The surface this antibody covers is a glycine-rich loop, flanked by a strand and by helices that mix hydrophobic and charged side chains. It belongs to nucleoid-associated protein HY723_00270 from a Chloroflexota bacterium.

Target sequence: MGMNRDMMARLQQMQERALKAQADLAEQVVEGTAGGGAVAIAITGGLAVKWLKIDAEVVDPGDVEMLEDLVTAALNEALQKVQELQTQQIAGLAGQFGLNLPR

Starting antibody Fv: VH: EVKLLESGPGLVAPSESLSITCTISGFSVTSNRVSWIRQPPGKGLEWLGVIWTNGFTSFNSLFKSRLSITRDNSKSQVFLEMDSLQTDDTAMYYCAKVEEPPGMQYWGQGTSVTVSS VL: EIVMTQSPKFMSTSIGDRVNITCKATQNVHPFLTWYQQKPGQSPQALIFLASKRFTGVPARFTGSGSGTDFTLTINNVKSEDLADYFCLQLFRTQETFGSGTKLEIK

The two are predicted to dock like this:
């Protein structure tokens, strides 16, 4: 019984906005590429893969390592962009409540 | 047939913003990516960023906090905006069509931007 | 960031000579390397894509070789119109990076 009503209301408001921000993030799509677009992948902020595209010209049975490196580079780029979206979402939420995030 | 033409302010004061327009003909901004590149006087080329056919963008990490690339599909235009200009942002600025397989085969003639008080 | 180092920075040559320009990447870029020519006062023009393939209209005297981290542009039978700056570009990663450039002068 140590919490007052104003603190409880603020905590509930923060929780509601955090859930909304998470839902919005899960619907955003980012793309990563490698080889100048020879491989491209799209993922959501919720880490669901939307699509993967591979240019047939880079599919060489004699050089599977190149294709593996291209897919890996494209996926890592997309994942980095998701991390940037997450950071922006947190910073925006903190701004709504007057909080300063650590750098 | 494919043409890109940059249009910019020419002279910009330090700490102000730059806006350059790339006007495109011979291809659609929704069918090919468009990149931005700059070249400081007497120096090499610096890749700035790209806009994808779906409007997604990617930027050189050194400039990312200061850059924005947008487009107007109905006018066949791509826009580069850069904030907080300093004298070392003086350069020739180019837009280029990105080909698949990769490379930038068609470049604009460039527009010169000088940052000086 | 993948750094592209070109050599030489400057080269003076004669008409009819064979010239080699090299580009070295700090990481494996496979064949995702493009060569550009920039004549004085002009925008860059593409010569070679995928390390070794010529763009349409590029004379056969321009050839590219290499894969991975070491790449070479060879100009055979140099002509007066080849006076230009030459740049490589890696595009394995989306943050594309140009080489430092090579200035070719014709005696």
């Amino acid at each position: 019984m140590g919490m007052n009503r104003d603190m409880m209301a603020r905590l509930q408001q923060m929780q509601e906005r955090a859930l909304k921000a998470q839902a919005d993030l899960a619907e955003q799509v980012v793309e990563g590429t490698a080889g100048g677009g020879a491989v491209a992948i799209a993922i959501t902020g919720g880490l669901a893969v939307k699509w993967l595209k591979i240019d047939a010209e880079v599919v060489d049975p004699g050089d599977v390592e190149m294709l593996e490196d291209l897919v890996t580079a494209a996926l890592n780029e997309a994942l980095q962009k998701v991390q940037e979206l997450q950071t922006q979402q947190i910073a925006g939420l903190a701004g709504q409540f007057g909080l300063n995030l650590p750098r | 047939e494919v043409k890109l033409l940059e249009s910019g302010p020419g002279l910009v004061a330090p700490s102000e913003s730059l806006s350059i327009t790339c006007t495109i003909s011979g291809f659609s901004v929704t069918s090919n990516r468009v990149s931005w590149i700059r070249q400081p006087p007497g120096k090499g080329l610096e890749w700035l960023g790209v806009i994808w056919t779906n409007g997604f963008t990617s930027f050189n990490s050194l400039f990312k906090s200061r850059l924005s690339i947008t487009r107007d599909n109905s006018k066949s235009q791509v826009f580069l905006e850069m904030d907080s200009l300093q004298t070392d942002d003086t350069a020739m600025y180019y837009c280029a069509k990105v080909e698949e397989p990769p490379g930038m085969q068609y470049w604009g003639q460039g527009t010169s931007v000088t940052v000086s008080s | 960031e993948i750094v592209m180092t070109q050599s030489p920075k400057f080269m003076s040559t004669s008409i009819g000579d064979r010239v080699n320009i090299t580009c070295k990447a700090t990481q494996n870029v496979h064949p995702f390397l493009t060569w550009y020519q920039q004549k004085p006062g002009q925008s860059p023009q593409a010569l070679i894509f995928l390390a070794s393939k010529r763009f349409t209209g590029v004379p056969a005297r321009f050839t590219g070789s290499g894969s991975g981290t070491d790449f070479t542009l060879t100009i055979n039978n140099v002509k007066s119109e080849d006076l230009a700056d030459y740049f490589c570009l890696q595009l394995f990663r989306t943050q594309e990076t140009f080489g430092s450039g090579t200035k070719l002068e014709i005696k």

The structures and the effect of each change are computed, not measured. Numbering is sequential along each chain. Binder residues are marked heavy or light, and unmarked residues are the target's. Each candidate is compared with its parent, the best design so far.

## Candidate 1

Heavy V98 has no steady target contact, while light F32 rests against G35, V58, M66 and L70. Is heavy V98L/light F32L predicted to strengthen or weaken binding?

To weaken it greatly, so the parent stays. No reliable pose emerges, leaving no contacts to explain the loss or assign it to either change.

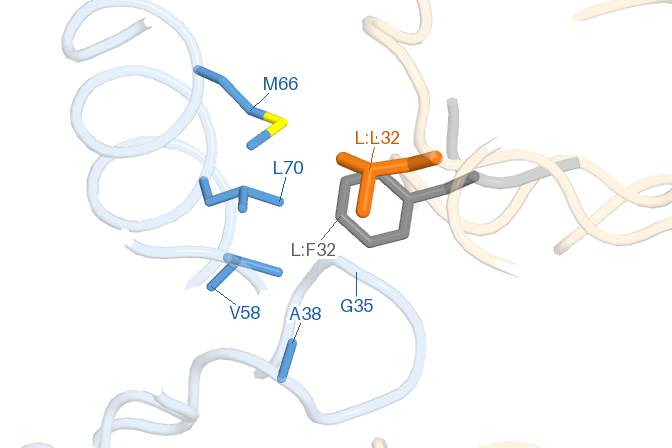
Light F32L near G35, V58, M66 and L70, with the old side chain gray, the new one orange and target residues blue. Dashes in these pictures mark polar contacts in a single prediction; the text goes by what most predictions agree on, which may be fewer bonds.

## Candidate 2

Light L91 hydrogen-bonds backbone to backbone with G35 and G36, and light F92 lies against D69, L70 and A73. What is the predicted verdict on light L91H/F92W?

Strongly detrimental. The binder cannot be placed confidently; a polar ring and a bulkier aromatic may disturb the close approach of the backbones.

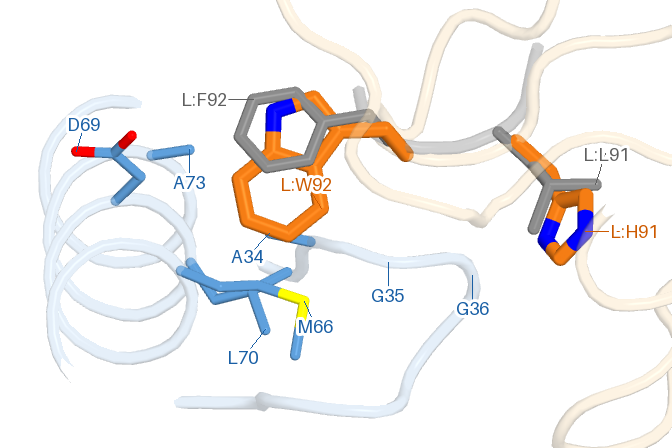
Light L91H/F92W laid onto the parent's pose, near G35, G36, L70 and A73.

## Candidate 3

Light P31 and light F32 both touch M66. Is light P31L/F32E expected to bind worse?

Yes, far worse, with no dependable pose. Putting a carboxylate against hydrophobic M66 and L70 is probably costly, though losing the proline may also matter.

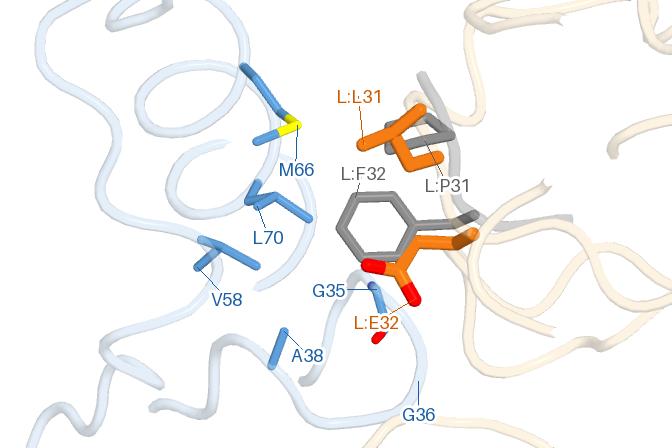
Light P31L/F32E laid onto the parent's pose, near V58, M66 and L70.

## Candidate 4

Light H30 touches M66 and hydrogen-bonds to D69, beside the patch light F32 covers. Should light H30R/F32V strengthen or weaken predicted binding?

Weaken it sharply. The pose is uncertain, but valine may be too short for the patch, and arginine may not fit where histidine does.

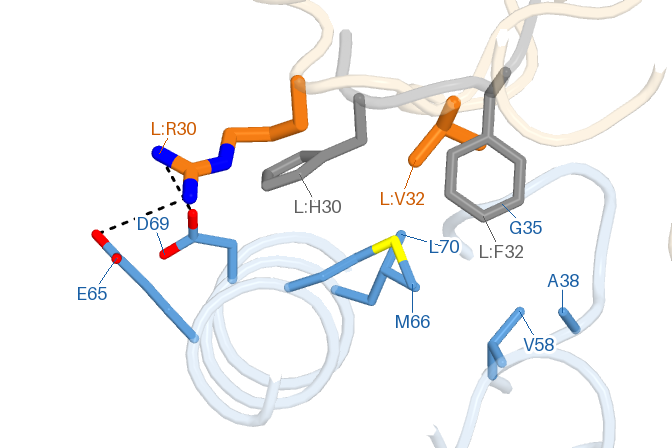
Light H30R/F32V beside V58, M66, D69 and L70.

## Candidate 5

Light L50 grazes E57, light F92 covers L70 and A73, and light T94 hydrogen-bonds to T33 and E77. How does light L50M/F92Y/T94W fare in prediction?

Very badly, yielding no convincing complex. One plausible cause is that tryptophan replaces a small hydroxyl-bearing side chain with a large ring.

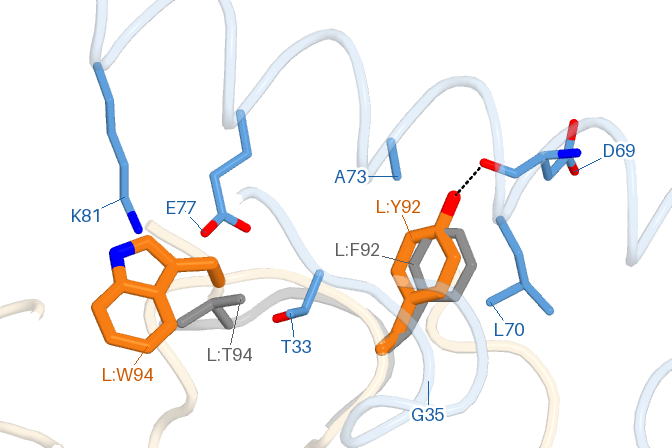
Light F92Y/T94W beside T33, L70, A73 and E77.

## Candidate 6

Heavy N54 hydrogen-bonds to E31, and light L91 leans on G36. Is heavy N54T/light L91I expected to bind worse?

No, better, and it becomes the parent. Heavy T54 nestles against E31, while light I91 keeps the backbone bonds and now presses on G35 too. Heavy E100 also stops sitting close to like-charged D55. Snugger packing and less repulsion may both help.

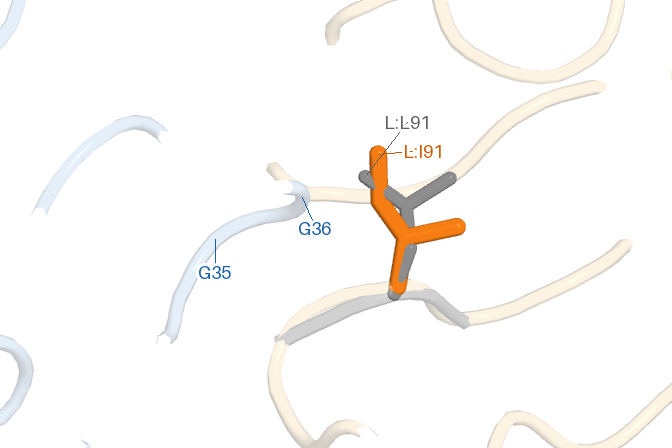
Light L91I beside G35 and G36.

## Candidate 7

Heavy T54 touches E31, and light F32 spans V58, M66 and L70. Is heavy T54S/light F32S predicted to tighten or loosen binding?

To loosen it severely. No trustworthy pose remains, perhaps because a small polar serine leaves the hydrophobic patch uncovered.

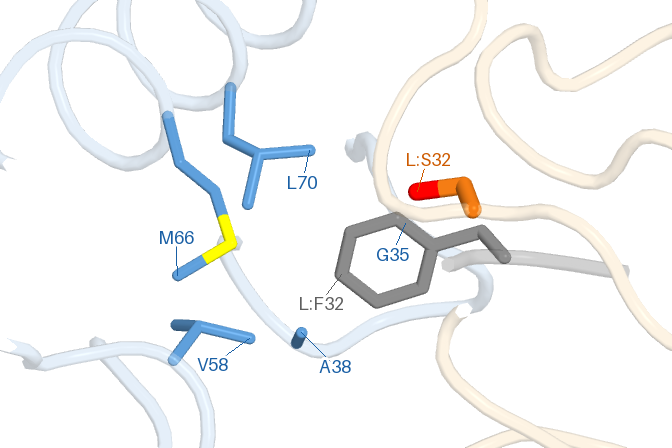
Light F32S near G35, V58, M66 and L70.

## Candidate 8

Heavy E100 skims G36, light P31 rests on M66, and light R93 brushes A73. What is the computed verdict on heavy E100L with light P31G/R93M?

Detrimental. Heavy L100 reaches G37 and light M93 still brushes A73, but light G31 loses M66. That loss, or glycine's flexibility, may outweigh the new packing.

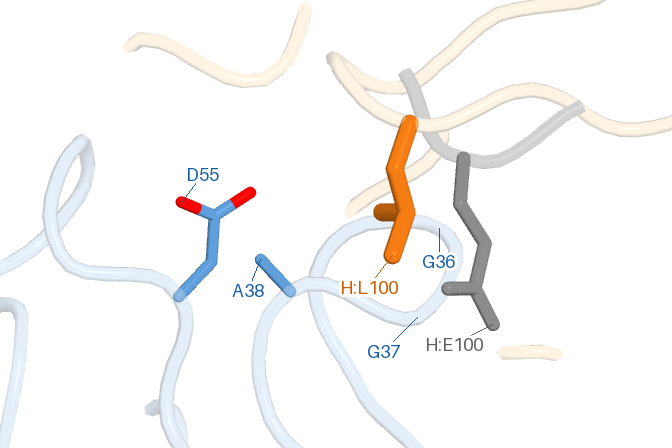
Heavy E100L near G36, G37, A38 and D55.

## Candidate 9

Heavy E100 hardly reaches G36, whereas light I91 fits against G35 and G36. Will heavy E100Q/light I91S bind worse in the model?

Yes, worse. Heavy Q100 only grazes G37. Light S91 keeps the backbone bonds but loses the packing, suggesting that side-chain bulk matters here too.

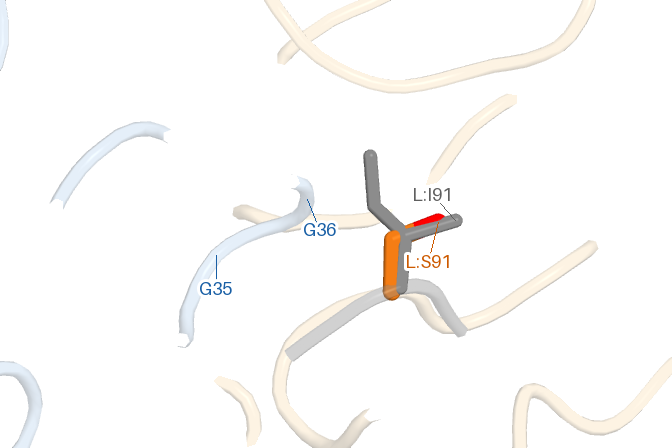
Light I91S beside G35 and G36.

## Candidate 10

Light F92 contacts D69, L70 and A73, and light T94 bonds to T33 and E77. Does light F92Y/T94V strengthen or weaken predicted binding?

It weakens it. Tyrosine keeps L70 but loses D69 and A73. Valine touches T33 and E77 but lacks a hydroxyl to bond with them. Either loss could be responsible.

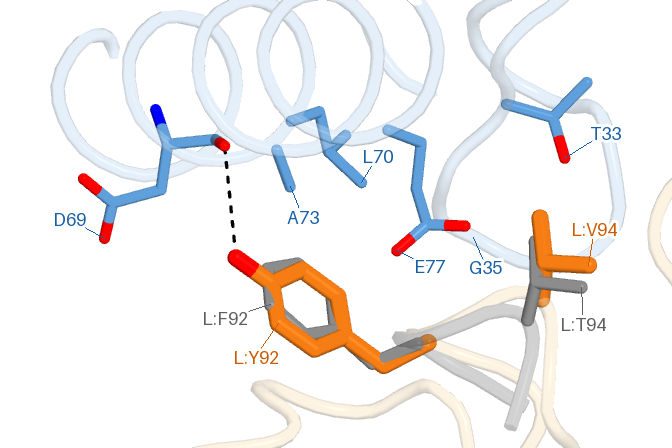
Light F92Y/T94V near T33, D69, L70, A73 and E77.

## Candidate 11

Heavy T53 just brushes E31, and heavy V98 has no lasting target contact. What is the predicted verdict on heavy T53S/V98L?

Beneficial, and both changes carry forward. Neither new residue steadily touches the target, but heavy W52 trades E31 for G36 and G37, and the heavy T57 backbone bonds to K81. The gain is probably indirect, through loop positioning.

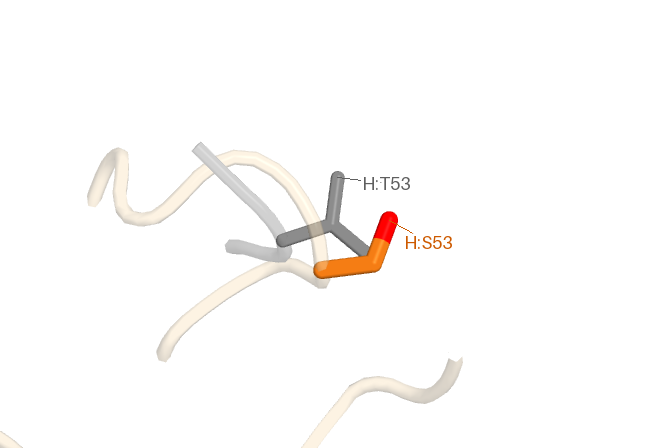
Heavy T53S, with the old binder laid onto the new pose and no target residue near enough to draw.

## Candidate 12

Light F32 covers the patch around M66, and light T94 bonds to T33 and E77. Is light F32K/T94P expected to bind worse?

Yes, much worse, with no settled pose. Lysine would bring charge onto a hydrophobic surface, and proline cannot donate hydrogen bonds; both are plausible causes.

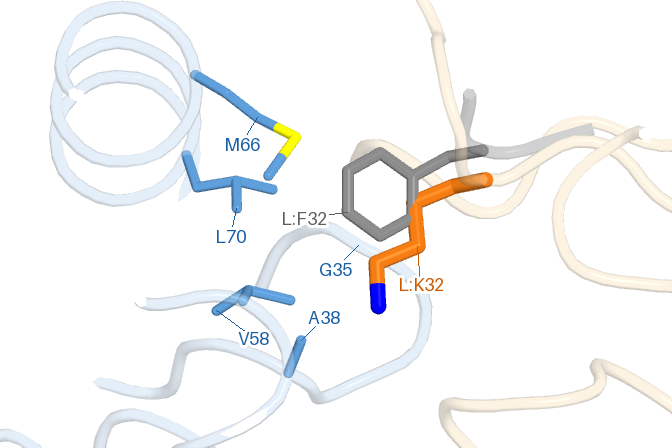
Light F32K laid onto the parent's pose, near V58, M66 and L70.

## Candidate 13

Light K53 forms a salt bridge with E57, light I91 hugs G35 and G36, and light F92 meets D69, L70 and A73. Is light K53N/I91L/F92M predicted to strengthen or weaken binding?

To weaken it. The salt bridge disappears, light L91 keeps only its backbone bonds, and light M92 loses A73. These losses may add up.

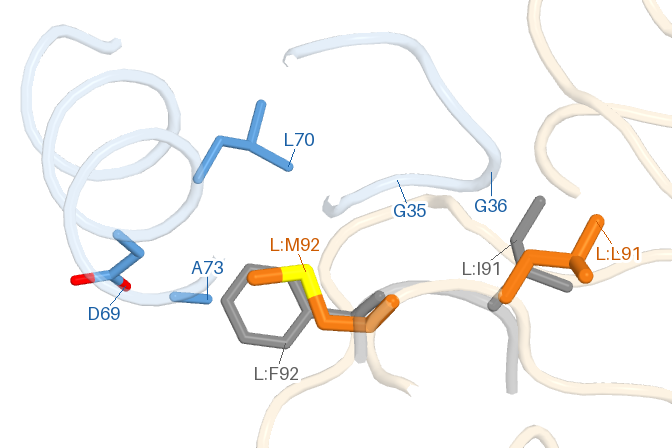
Light I91L/F92M near G35, G36, D69, L70 and A73.

## Candidate 14

Heavy S58 hydrogen-bonds to E77 and K81, while heavy S31 and heavy E100 make no steady contact. How does heavy S31E/S58D/E100S fare in prediction?

It improves on the parent and replaces it. Heavy S100 bonds to the backbone of G36 and A38 and tucks against G37 and A38. Heavy D58 forms a salt bridge with K81, though near like-charged E77, and heavy E31 has no steady partner. The serine's fit and the bridge probably contribute, but neither is tested alone.

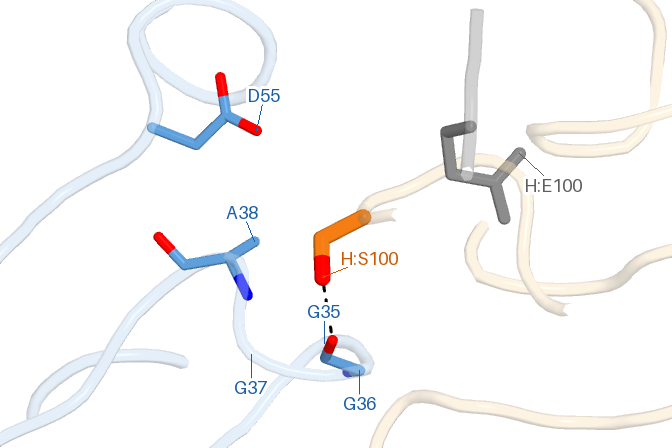
Heavy E100S near G36, G37, A38 and D55, with the old binder laid onto the new pose.

## Candidate 15

Light P31 touches M66, and light F32 meets G35, V58, M66 and L70. Is light P31K/F32L expected to bind worse?

No, about equally, so the parent stays. Lysine retains M66, and leucine keeps all but V58, apparently supplying enough hydrophobic cover. Light F32L also appears in candidate 1, so tolerance for it seems to depend on the surrounding sequence.

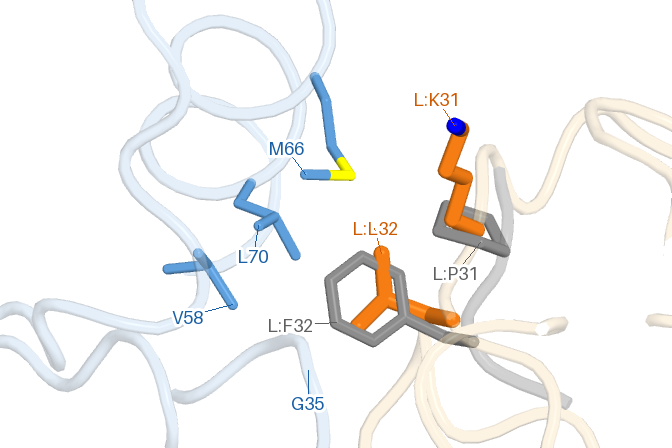
Light P31K/F32L beside G35, V58, M66 and L70.

## Candidate 16

Heavy S100 bonds to G36 and A38, while light F32 and light F92 share L70. Does heavy S100G with light F32R/F92V raise or lower predicted affinity?

It lowers it greatly, and no reliable complex forms. Removing the hydroxyl and both aromatic rings probably strips away too much of the interface.

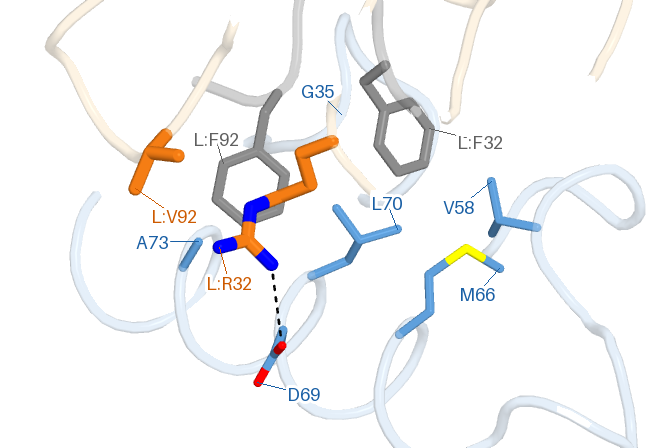
Light F32R/F92V near V58, M66, L70 and A73.

## Candidate 17

Heavy F56 lies on V30, E31 and K81, light F92 covers D69, L70 and A73, and light T94 bonds to T33 and E77. What is the predicted verdict on heavy F56I with light F92H/T94E?

Strongly detrimental. Heavy I56 touches V29 and E31, and light H92 leaves the helix for A34. Light E94 gains a salt bridge to K81 but loses threonine's bonds and approaches E77. Lost contacts and repulsion likely outweigh the bridge.

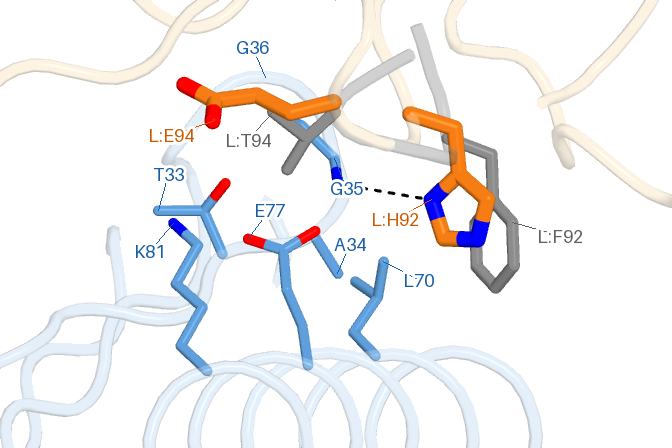
Light F92H/T94E near T33, A34, L70, E77 and K81.

## What this surface favors

The best design is candidate 14, predicted to bind far better than the start. It carries heavy S31E/T53S/N54T/S58D/V98L/E100S and light L91I.

Final sequence: VH: EVKLLESGPGLVAPSESLSITCTISGFSVTENRVSWIRQPPGKGLEWLGVIWSTGFTDFNSLFKSRLSITRDNSKSQVFLEMDSLQTDDTAMYYCAKLESPPGMQYWGQGTSVTVSS VL: EIVMTQSPKFMSTSIGDRVNITCKATQNVHPFLTWYQQKPGQSPQALIFLASKRFTGVPARFTGSGSGTDFTLTINNVKSEDLADYFCLQIFRTQETFGSGTKLEIK

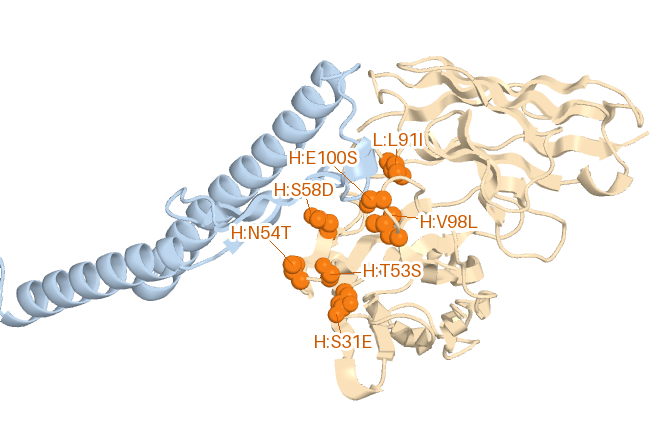
The final complex, with the target pale blue, the binder pale orange and side chains that differ from the start as orange spheres.

The predictions favor a close grip on the target's glycine loop: hydrogen bonds from heavy R33 and a small polar heavy S100, backbone pairing from light 91 and light 92, and branched hydrophobic packing from light I91. Over M66, L70 and A73, they favor phenylalanine at light 32 and light 92, with leucine tolerated at light 32 in one setting.

Around that core, they favor a small hydroxyl at light 94 for T33 and E77, threonine at heavy 54 for E31, and aromatics at heavy 52 and heavy 56 along the strand. Opposite charges pair heavy D58 with K81 and heavy K64 with E84.

Because the changes come in groups, these individual preferences remain inferences. The predictions argue against charged or small residues at light 32, serine at light 91, and replacing light F92 or light T94.